The target is a bacterial protein containing a DUF1330 domain, and the sequence used here may be just one domain of it. The binder is a nanobody, numbered sequentially along its chain rather than by an antibody convention. All structures and effects on binding come from computer modelling, not from measurement.

Target sequence: MPAYIVASGRIDDQDRFNVYMKGVADTMEPFGGKPLAVEDSAEVLEGHPPYPRVVVVEFPTMDDAKNWYHSNDYQAVLGHRLASSEHVLYVMNGFGPSE

Starting nanobody: QVQLQESGGGLVQAGGSLRLSCAASGSLSSNYRGGWYRQAPGKQRELVAVIGLKRTAYADSVKGRFTISRDNAKNTVYLQMDSLRPEDTAVYYCNAVDLSGRYRSYWGQGTQVTVSS

Modelled complex:
Amino acid sequence: MPAYIVASGRIDDQDRFNVYMKGVADTMEPFGGKPLAVEDSAEVLEGHPPYPRVVVVEFPTMDDAKNWYHSNDYQAVLGHRLASSEHVLYVMNGFGPSE
Amino acid sequence: QVQLQESGGGLVQAGGSLRLSCAASGSLSSNYRGGWYRQAPGKQRELVAVIGLKRTAYADSVKGRFTISRDNAKNTVYLQMDSLRPEDTAVYYCNAVDLSGRYRSYWGQGTQVTVSS
Repeated sequence: MPAYIVASGRIDDQDRFNVYMKGVADTMEPFGGKPLAVEDSAEVLEGHPPYPRVVVVEFPTMDDAKNWYHSNDYQAVLGHRLASSEHVLYVMNGFGPSE
Repeated sequence: QVQLQESGGGLVQAGGSLRLSCAASGSLSSNYRGGWYRQAPGKQRELVAVIGLKRTAYADSVKGRFTISRDNAKNTVYLQMDSLRPEDTAVYYCNAVDLSGRYRSYWGQGTQVTVSS
């Protein structure tokens, strides 16, 4: 059953954040992670979201998503995101059980 | 339809080496993420290593000592375990996830690895 990382945030230092972005995709690959959407300024349809950036990443399983987040390779680039932006992250189960 | 069969477990002295194999039978394409997990008695199952199409990742406790690899022609994933320690004692489970759009997950039945001091 797929799992989703849903993140929302604000980039404060674009140059430092770009270092994070250059490294993050390689950390996802061994876990089967697949970015589905990245929007630096999502269009607001309703409400007052606290941050403009929204990201959705799909992983094949909940274990893959959590193992990725806690992996040494991801944690090694995470400092760049934390120093350059403010984000909240969720992990959630997807629909559509395996056949 | 897809079955995973582990082999290569056993008893080994600390400092020794073992090589685990996980062969897939059935219709698993080469588009999969392979992996090894382990579970010691009374503990949660934990990640040991994963291998995608290009890259690998390892649990911190095994990095530098274990190497995951794959042979796509044989649909087989390997775990070379060197410098084994008593804390590596566990049942080791092979895991594969089909990346061809359905993410079907397959598990082996496990192979015991016991490391004596």

The site pairs a nonpolar patch, the target's P30 and F31, with surrounding acids such as D26, E29, E58 and D64. The nanobody covers the patch with R33 of CDR1 and with V50 and A57 of CDR2. CDR3 lies against the target's P2 and P60, while the framework reaches N67, N72 and D73. Each candidate makes its swaps in the reference, the best design so far, and is compared with it.

The first candidate is G52V/R104S. G52 in CDR2 lies just against the target's E29 and P30, and R104 in CDR3 grazes E99. The candidate is predicted to bind far more weakly and is dropped. No reliable pose emerges. Valine may crowd a spot that suits glycine, although the lost arginine could also matter.

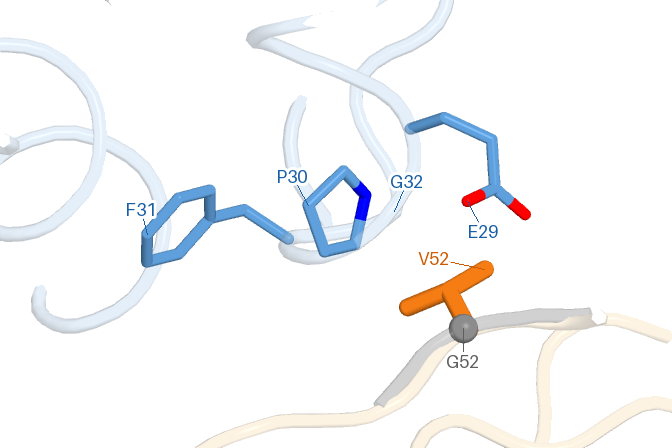
G52V is overlaid on the reference pose near the target's E29, P30, F31 and G32, with the old side chain gray, the new one orange and target residues blue. Only one of the repeated predictions is pictured each time, with dashes for its possible hydrogen bonds; some don't hold up in repeat predictions, and the text doesn't count them.

In I51L/L53G/R104K, CDR2's I51 starts out only brushing the target's P30, L53 hydrogen-bonds to E29 through its backbone, and R104 grazes E99. The modelled interaction is essentially unchanged, so the reference stays. L51 still brushes P30, K104 finds no lasting partner, and the nanobody's R55 now rests against E29. G53 keeps the backbone bond, which suggests that the leucine side chain is dispensable.

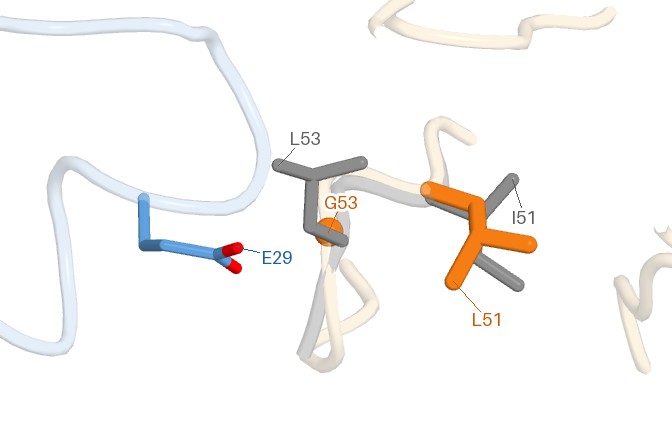
L53G and I51L are shown with the target's E29.

R55S/S100D/Y103G replaces two well-connected residues. R55 in CDR2 lies against the target's D26 and P30, with a salt bridge to D26 and a backbone hydrogen bond to E29. Y103 in CDR3 contacts P2, E58 and P60 and hydrogen-bonds to E58, while S100 has no steady partner. This candidate is predicted to bind more tightly and becomes the reference.

S55 keeps the backbone bond and adds a hydrogen bond to E29, G103 bonds backbone to backbone with M1, and D100 remains free. Elsewhere, the nanobody's R45 and R104 form salt bridges with the target's D63 and E99, and its V97 reaches T61. The gain may reflect a slightly different seating, but it cannot be assigned to one swap.

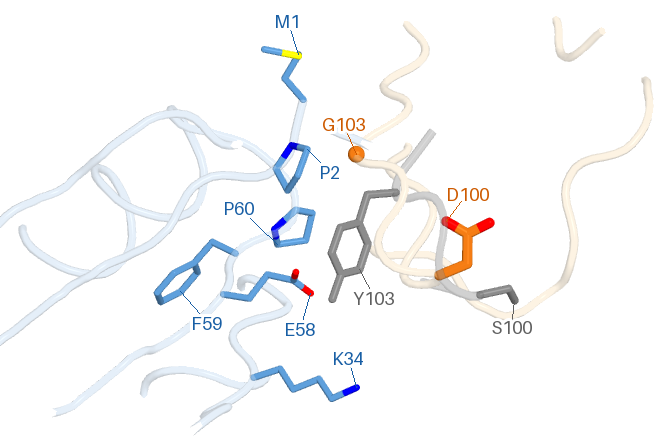
Y103G and S100D are shown with the target's M1, P2, K34, E58, F59 and P60.

Next comes R33N/S55R/S105D. R33 lies across the target's P30 and F31 and forms a salt bridge with D64, S55 bonds to E29, and S105 in CDR3 skims T61. The modelled interaction gets much weaker, and the swaps are discarded. There is no dependable pose to inspect. Since arginine at 55 worked in the starting design, R33N is a likelier cause: asparagine has neither arginine's reach nor its charge. S105D may also contribute.

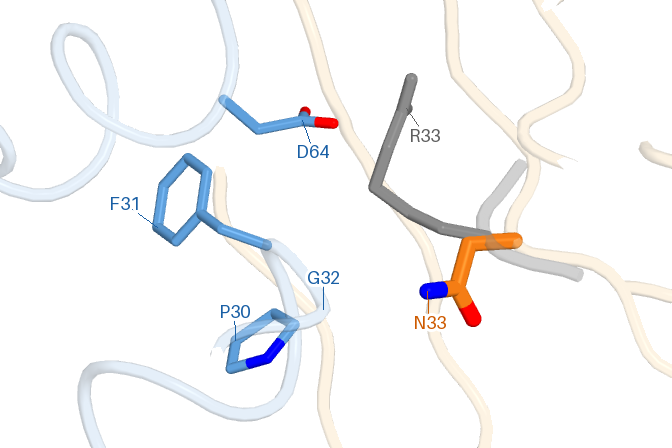
R33N is overlaid on the reference pose beside the target's P30, F31, G32 and D64.

K54R/G103Y changes a CDR2 lysine that leans on the target's E29 and bonds to it through the backbone, along with the glycine bonded to M1. Predicted binding stays about level, and the reference is kept. R54 behaves as the lysine did. Y103 recovers its contacts with P2, E58 and P60, while the bond to M1 and the contact between the nanobody's V97 and T61 disappear. The two arrangements at 103 seem to be of similar value.

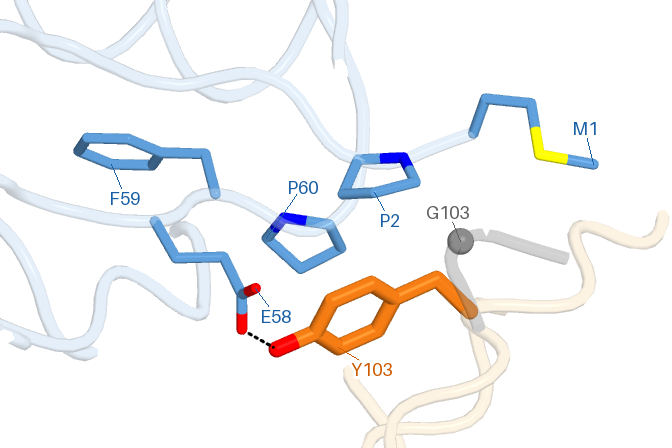
G103Y is shown with the target's M1, P2, E58, F59 and P60.

In V50I/K54R/L99F, the outgoing V50 sits on the target's P30 and F31, K54 engages E29, and L99 in CDR3 lightly touches G32 and P60. The result is expected to be a much weaker binder and is set aside. Its placement is uncertain. K54R has just been tolerated, so extra bulk at 50 or 99 is the more plausible trouble.

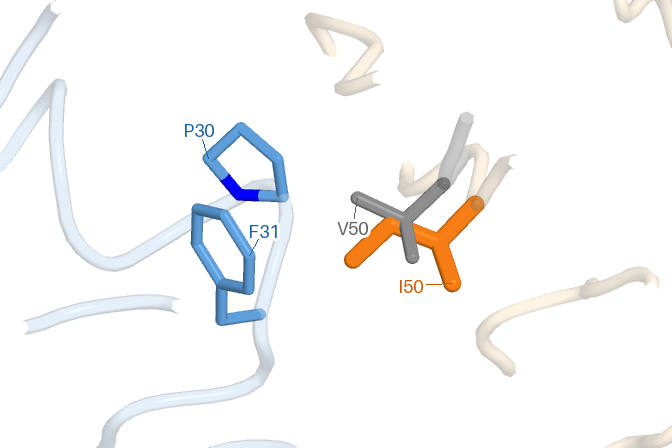
V50I is shown with the target's P30 and F31.

R33Y/G52Y/G103N replaces the arginine paired with the target's D64, the glycine beside E29 and P30, and the glycine bonded to M1. The candidate is predicted to bind far more weakly and is not kept. The model settles on no clear pose. Tyrosine cannot supply the salt bridge at 33 and may not fit at 52, so there is more than one possible cause.

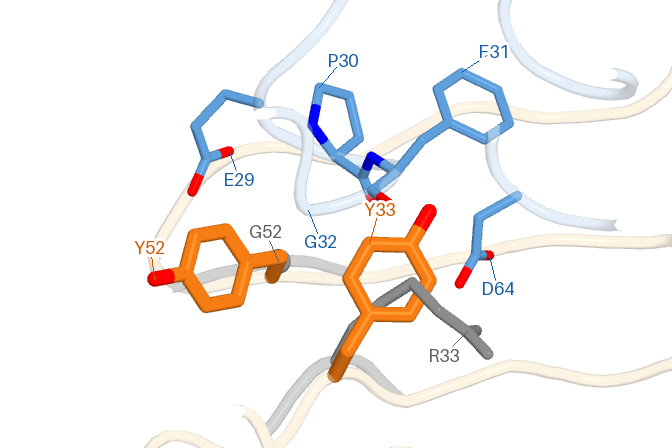
R33Y and G52Y are overlaid on the reference pose near the target's E29, P30, F31, G32 and D64.

G52R/L99V alters two residues with only glancing contacts, G52 with the target's E29 and P30, and L99 with G32 and P60. The modelled interaction weakens sharply, leaving the reference in place. No convincing complex forms. Arginine might seem a good partner for E29, but a light contact from glycine can mean that there is no room for a side chain. The shorter valine at 99 remains another suspect.

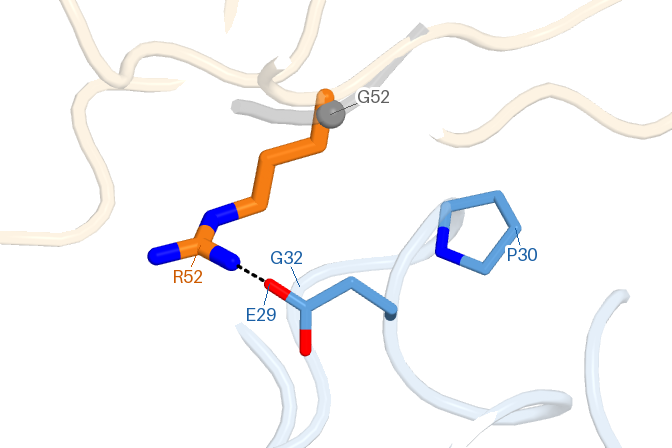
G52R is shown with the target's E29, P30 and G32.

With V50L/G52H/R104K, the swaps fall on the valine over the target's P30 and F31, the nearby glycine, and the arginine now salt-bridged to E99. A much weaker binder is expected, and none of them carries forward. The pose is unresolved. Lysine preserves the charge at 104, whereas both CDR2 swaps add volume near P30, making crowding a reasonable guess.

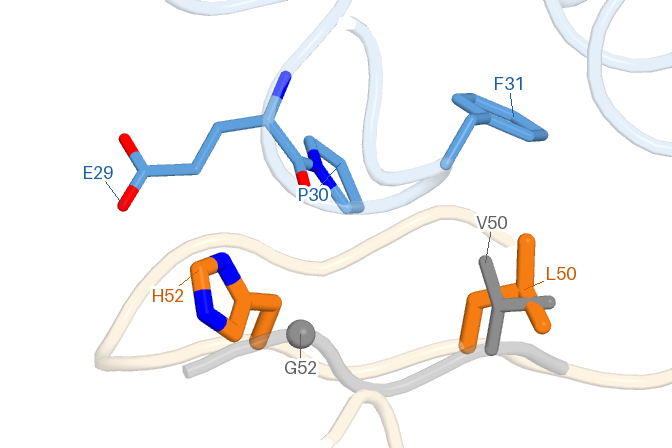
V50L and G52H are shown with the target's E29, P30 and F31.

V97F/L99V/G103N is confined to CDR3, where V97 rests on the target's P60 and T61, L99 skims G32 and P60, and G103 bonds to M1. This candidate is predicted to bind much more weakly and is dropped. It has no reliable pose. A phenyl ring may be too large at 97, though both accompanying swaps have also appeared in earlier losses.

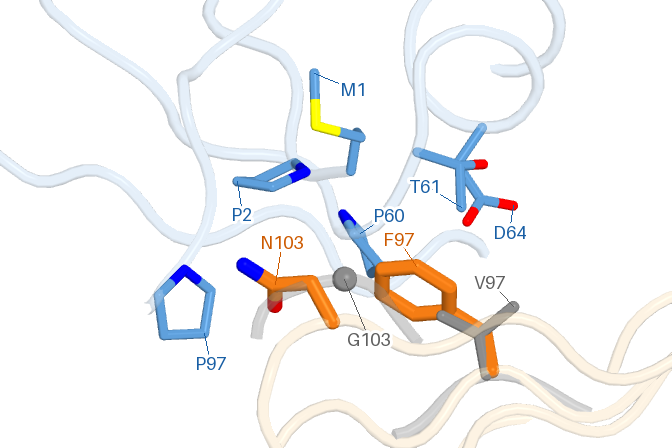
V97F and G103N are overlaid on the reference pose with the target's M1, P2, P60, T61, D64 and P97.

The candidate I51F/V97P/L99A changes I51, at the edge of the target's P30, together with V97 on P60 and T61, and L99 near G32 and P60. The modelled interaction gets far weaker, so the reference holds. Without a trustworthy pose, the cause is open. Proline removes a backbone hydrogen-bond donor and could distort the base of CDR3, while the other swaps could disturb local packing.

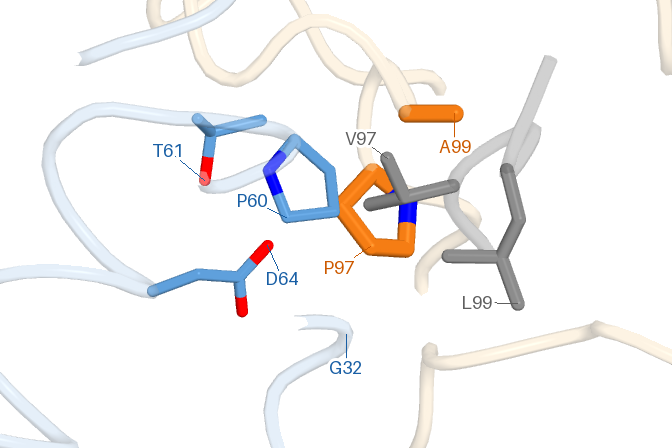
V97P and L99A are overlaid on the reference pose near the target's G32, P60, T61 and D64.

V50W/G103I enlarges the valine on the target's P30 and F31 and the glycine bonded to M1. It is expected to be a far weaker binder and is discarded. The model cannot place it with confidence. Position 103 has accommodated tyrosine, so size alone seems less of an obstacle there than at 50, where every larger residue so far has accompanied a loss.

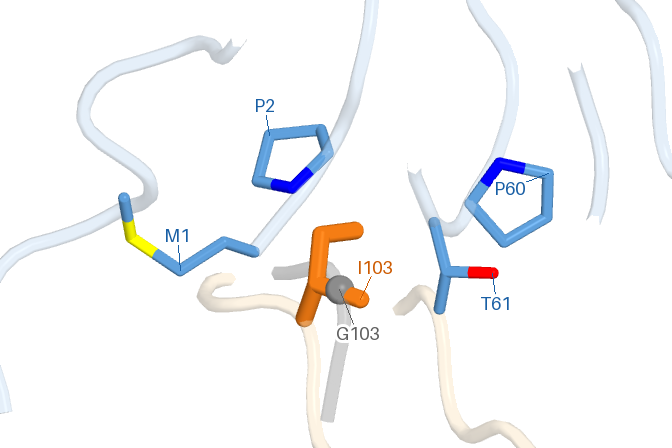
G103I is overlaid on the reference pose with the target's M1, P2, P60 and T61.

In G52R/A57W/G103F, the original G52 borders the target's E29 and P30, A57 lies on P30 and F31, and G103 bonds to M1. Predicted binding is much weaker, and the reference is retained. No clear pose results. Phenylalanine resembles the tolerated tyrosine at 103, which points toward the two large side chains introduced around P30.

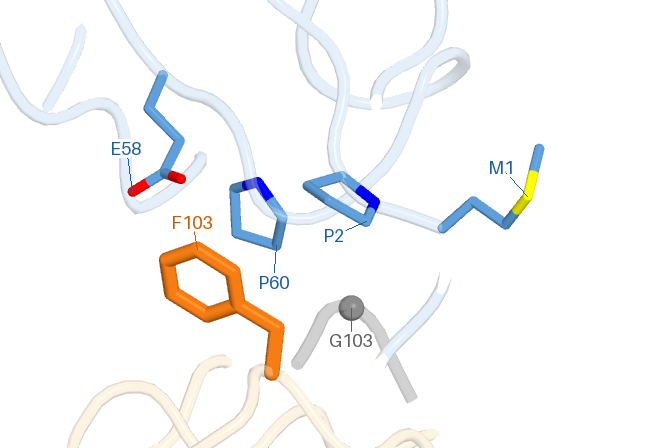
G103F is shown with the target's M1, P2, E58 and P60.

S55K/V97N replaces the serine hydrogen-bonded to the target's E29 and the valine on P60 and T61. The modelled interaction gets stronger, and this candidate becomes the reference. K55 keeps the backbone bond to E29 and stretches along D26 and P30. N97 stays on P60 and adds a hydrogen bond to D64. The nanobody's L99 settles against G32, while its K54 and R102 lose their packing against E29 and P97, respectively. Lysine plausibly suits the acidic surroundings, but either swap could account for the gain.

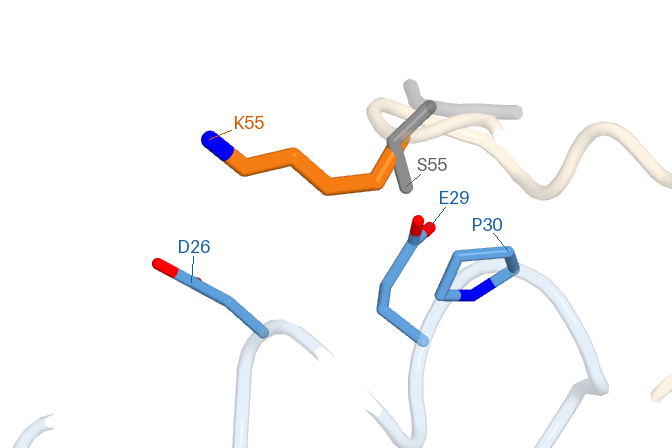
S55K is shown with the target's D26, E29 and P30.

T56A/N97A/S105D changes T56 in CDR2, which grazes the target's P30 and D73, N97, which touches P60 and bonds to D64, and S105, which skims T61. The candidate is predicted to bind more tightly and takes over as the reference. A56 still grazes P30, A97 keeps the P60 contact, and D105 now rests on T61. The nanobody's K54 regains its packing on E29, while R33 slips off P30. The hydrogen bond from 97 appears unnecessary, though the contacts do not clearly explain the gain.

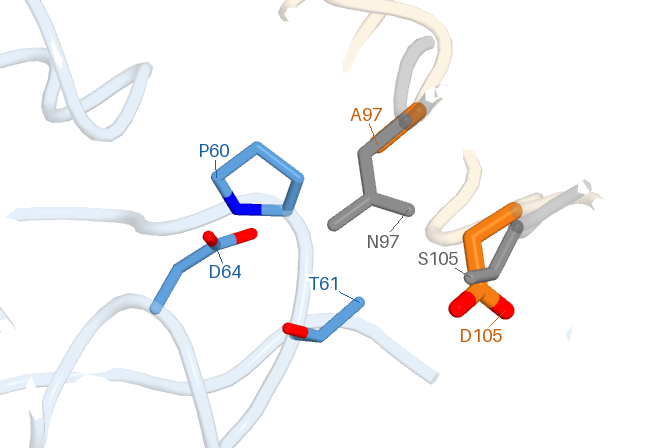
N97A and S105D are shown with the target's P60, T61 and D64.

In R33I/R102K/D105E, R33 begins on the target's F31 and salt-bridged to D64, R102 in CDR3 brushes P2, G96 and P97, and D105 rests on T61. The modelled interaction becomes far weaker, and the swaps are not kept. No reliable pose remains. The two CDR3 swaps conserve charge, so losing the arginine opposite D64 is the likeliest cause.

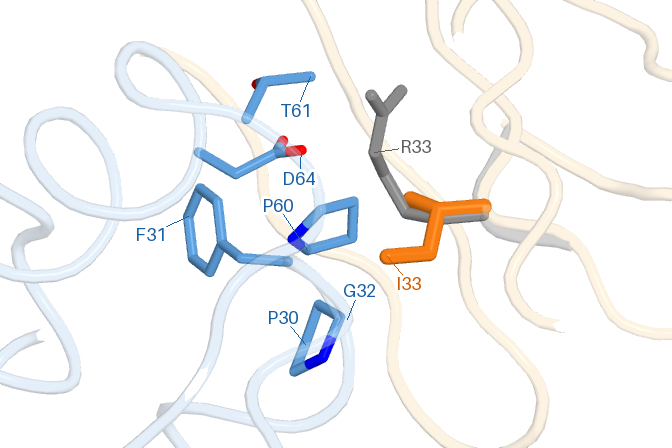
R33I is overlaid on the reference pose with the target's P30, F31, G32, P60, T61 and D64.

V50P/K55E replaces the valine on the target's P30 and F31 and the lysine that lies along D26 and P30 and bonds to E29. This is expected to be a much weaker binder, so the reference stands. Its pose is undetermined. Glutamate may be repelled by D26 and E29, and proline may disrupt the strand leading into CDR2.

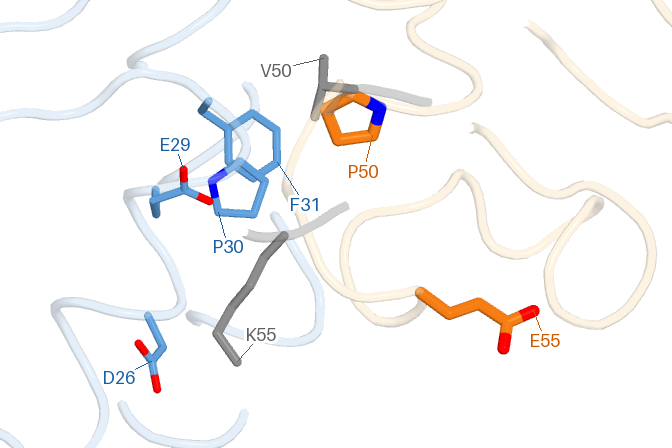
K55E and V50P are overlaid on the reference pose with the target's D26, E29, P30 and F31.

The best design overall carries R55K/T56A/V97A/S100D/Y103G/S105D relative to the start. It has a confidently modelled interface and is predicted to bind far more tightly than the starting nanobody.

Final nanobody: QVQLQESGGGLVQAGGSLRLSCAASGSLSSNYRGGWYRQAPGKQRELVAVIGLKKAAYADSVKGRFTISRDNAKNTVYLQMDSLRPEDTAVYYCNAADLDGRGRDYWGQGTQVTVSS

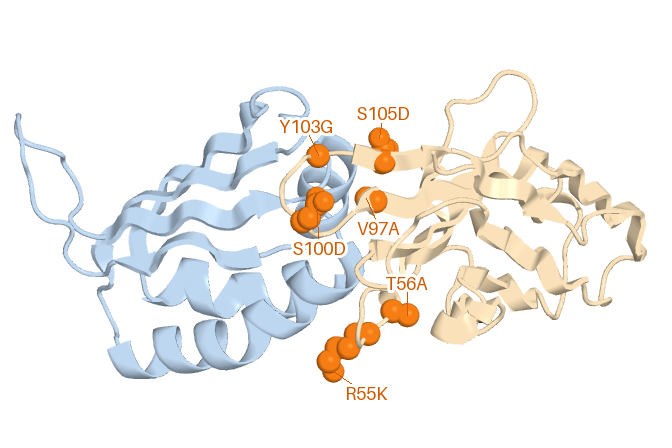
The whole final complex shows the target in pale blue and the nanobody in pale orange, with side chains that differ from the start as orange spheres.

The predictions favor a binder that covers the target's P30 and F31 with compact residues, V50 and A57, and keeps glycine at 52. They also favor R33, which both touches F31 and pairs with D64. CDR2 holds E29 through the backbone at 53 to 55, leaving some freedom in the side chains, and lysine at 55 suits the acidic rim. In CDR3, the favored arrangement has a small residue at 97 on P60, L99 against G32, D105 on T61 and R104 paired with E99, with either glycine or tyrosine at 103. The framework's Y37 and L47 meet the target's N67, and its D60 bonds to N72, though none of these was varied.

The predictions argue against added bulk at 50, 52, 57 or 97, proline at 50 or 97, an acid at 55, and replacing R33 or L99. Because every candidate combines swaps, these are inferences from patterns, firmest at 33, 50, 52 and 99, where several different replacements all accompany large predicted losses.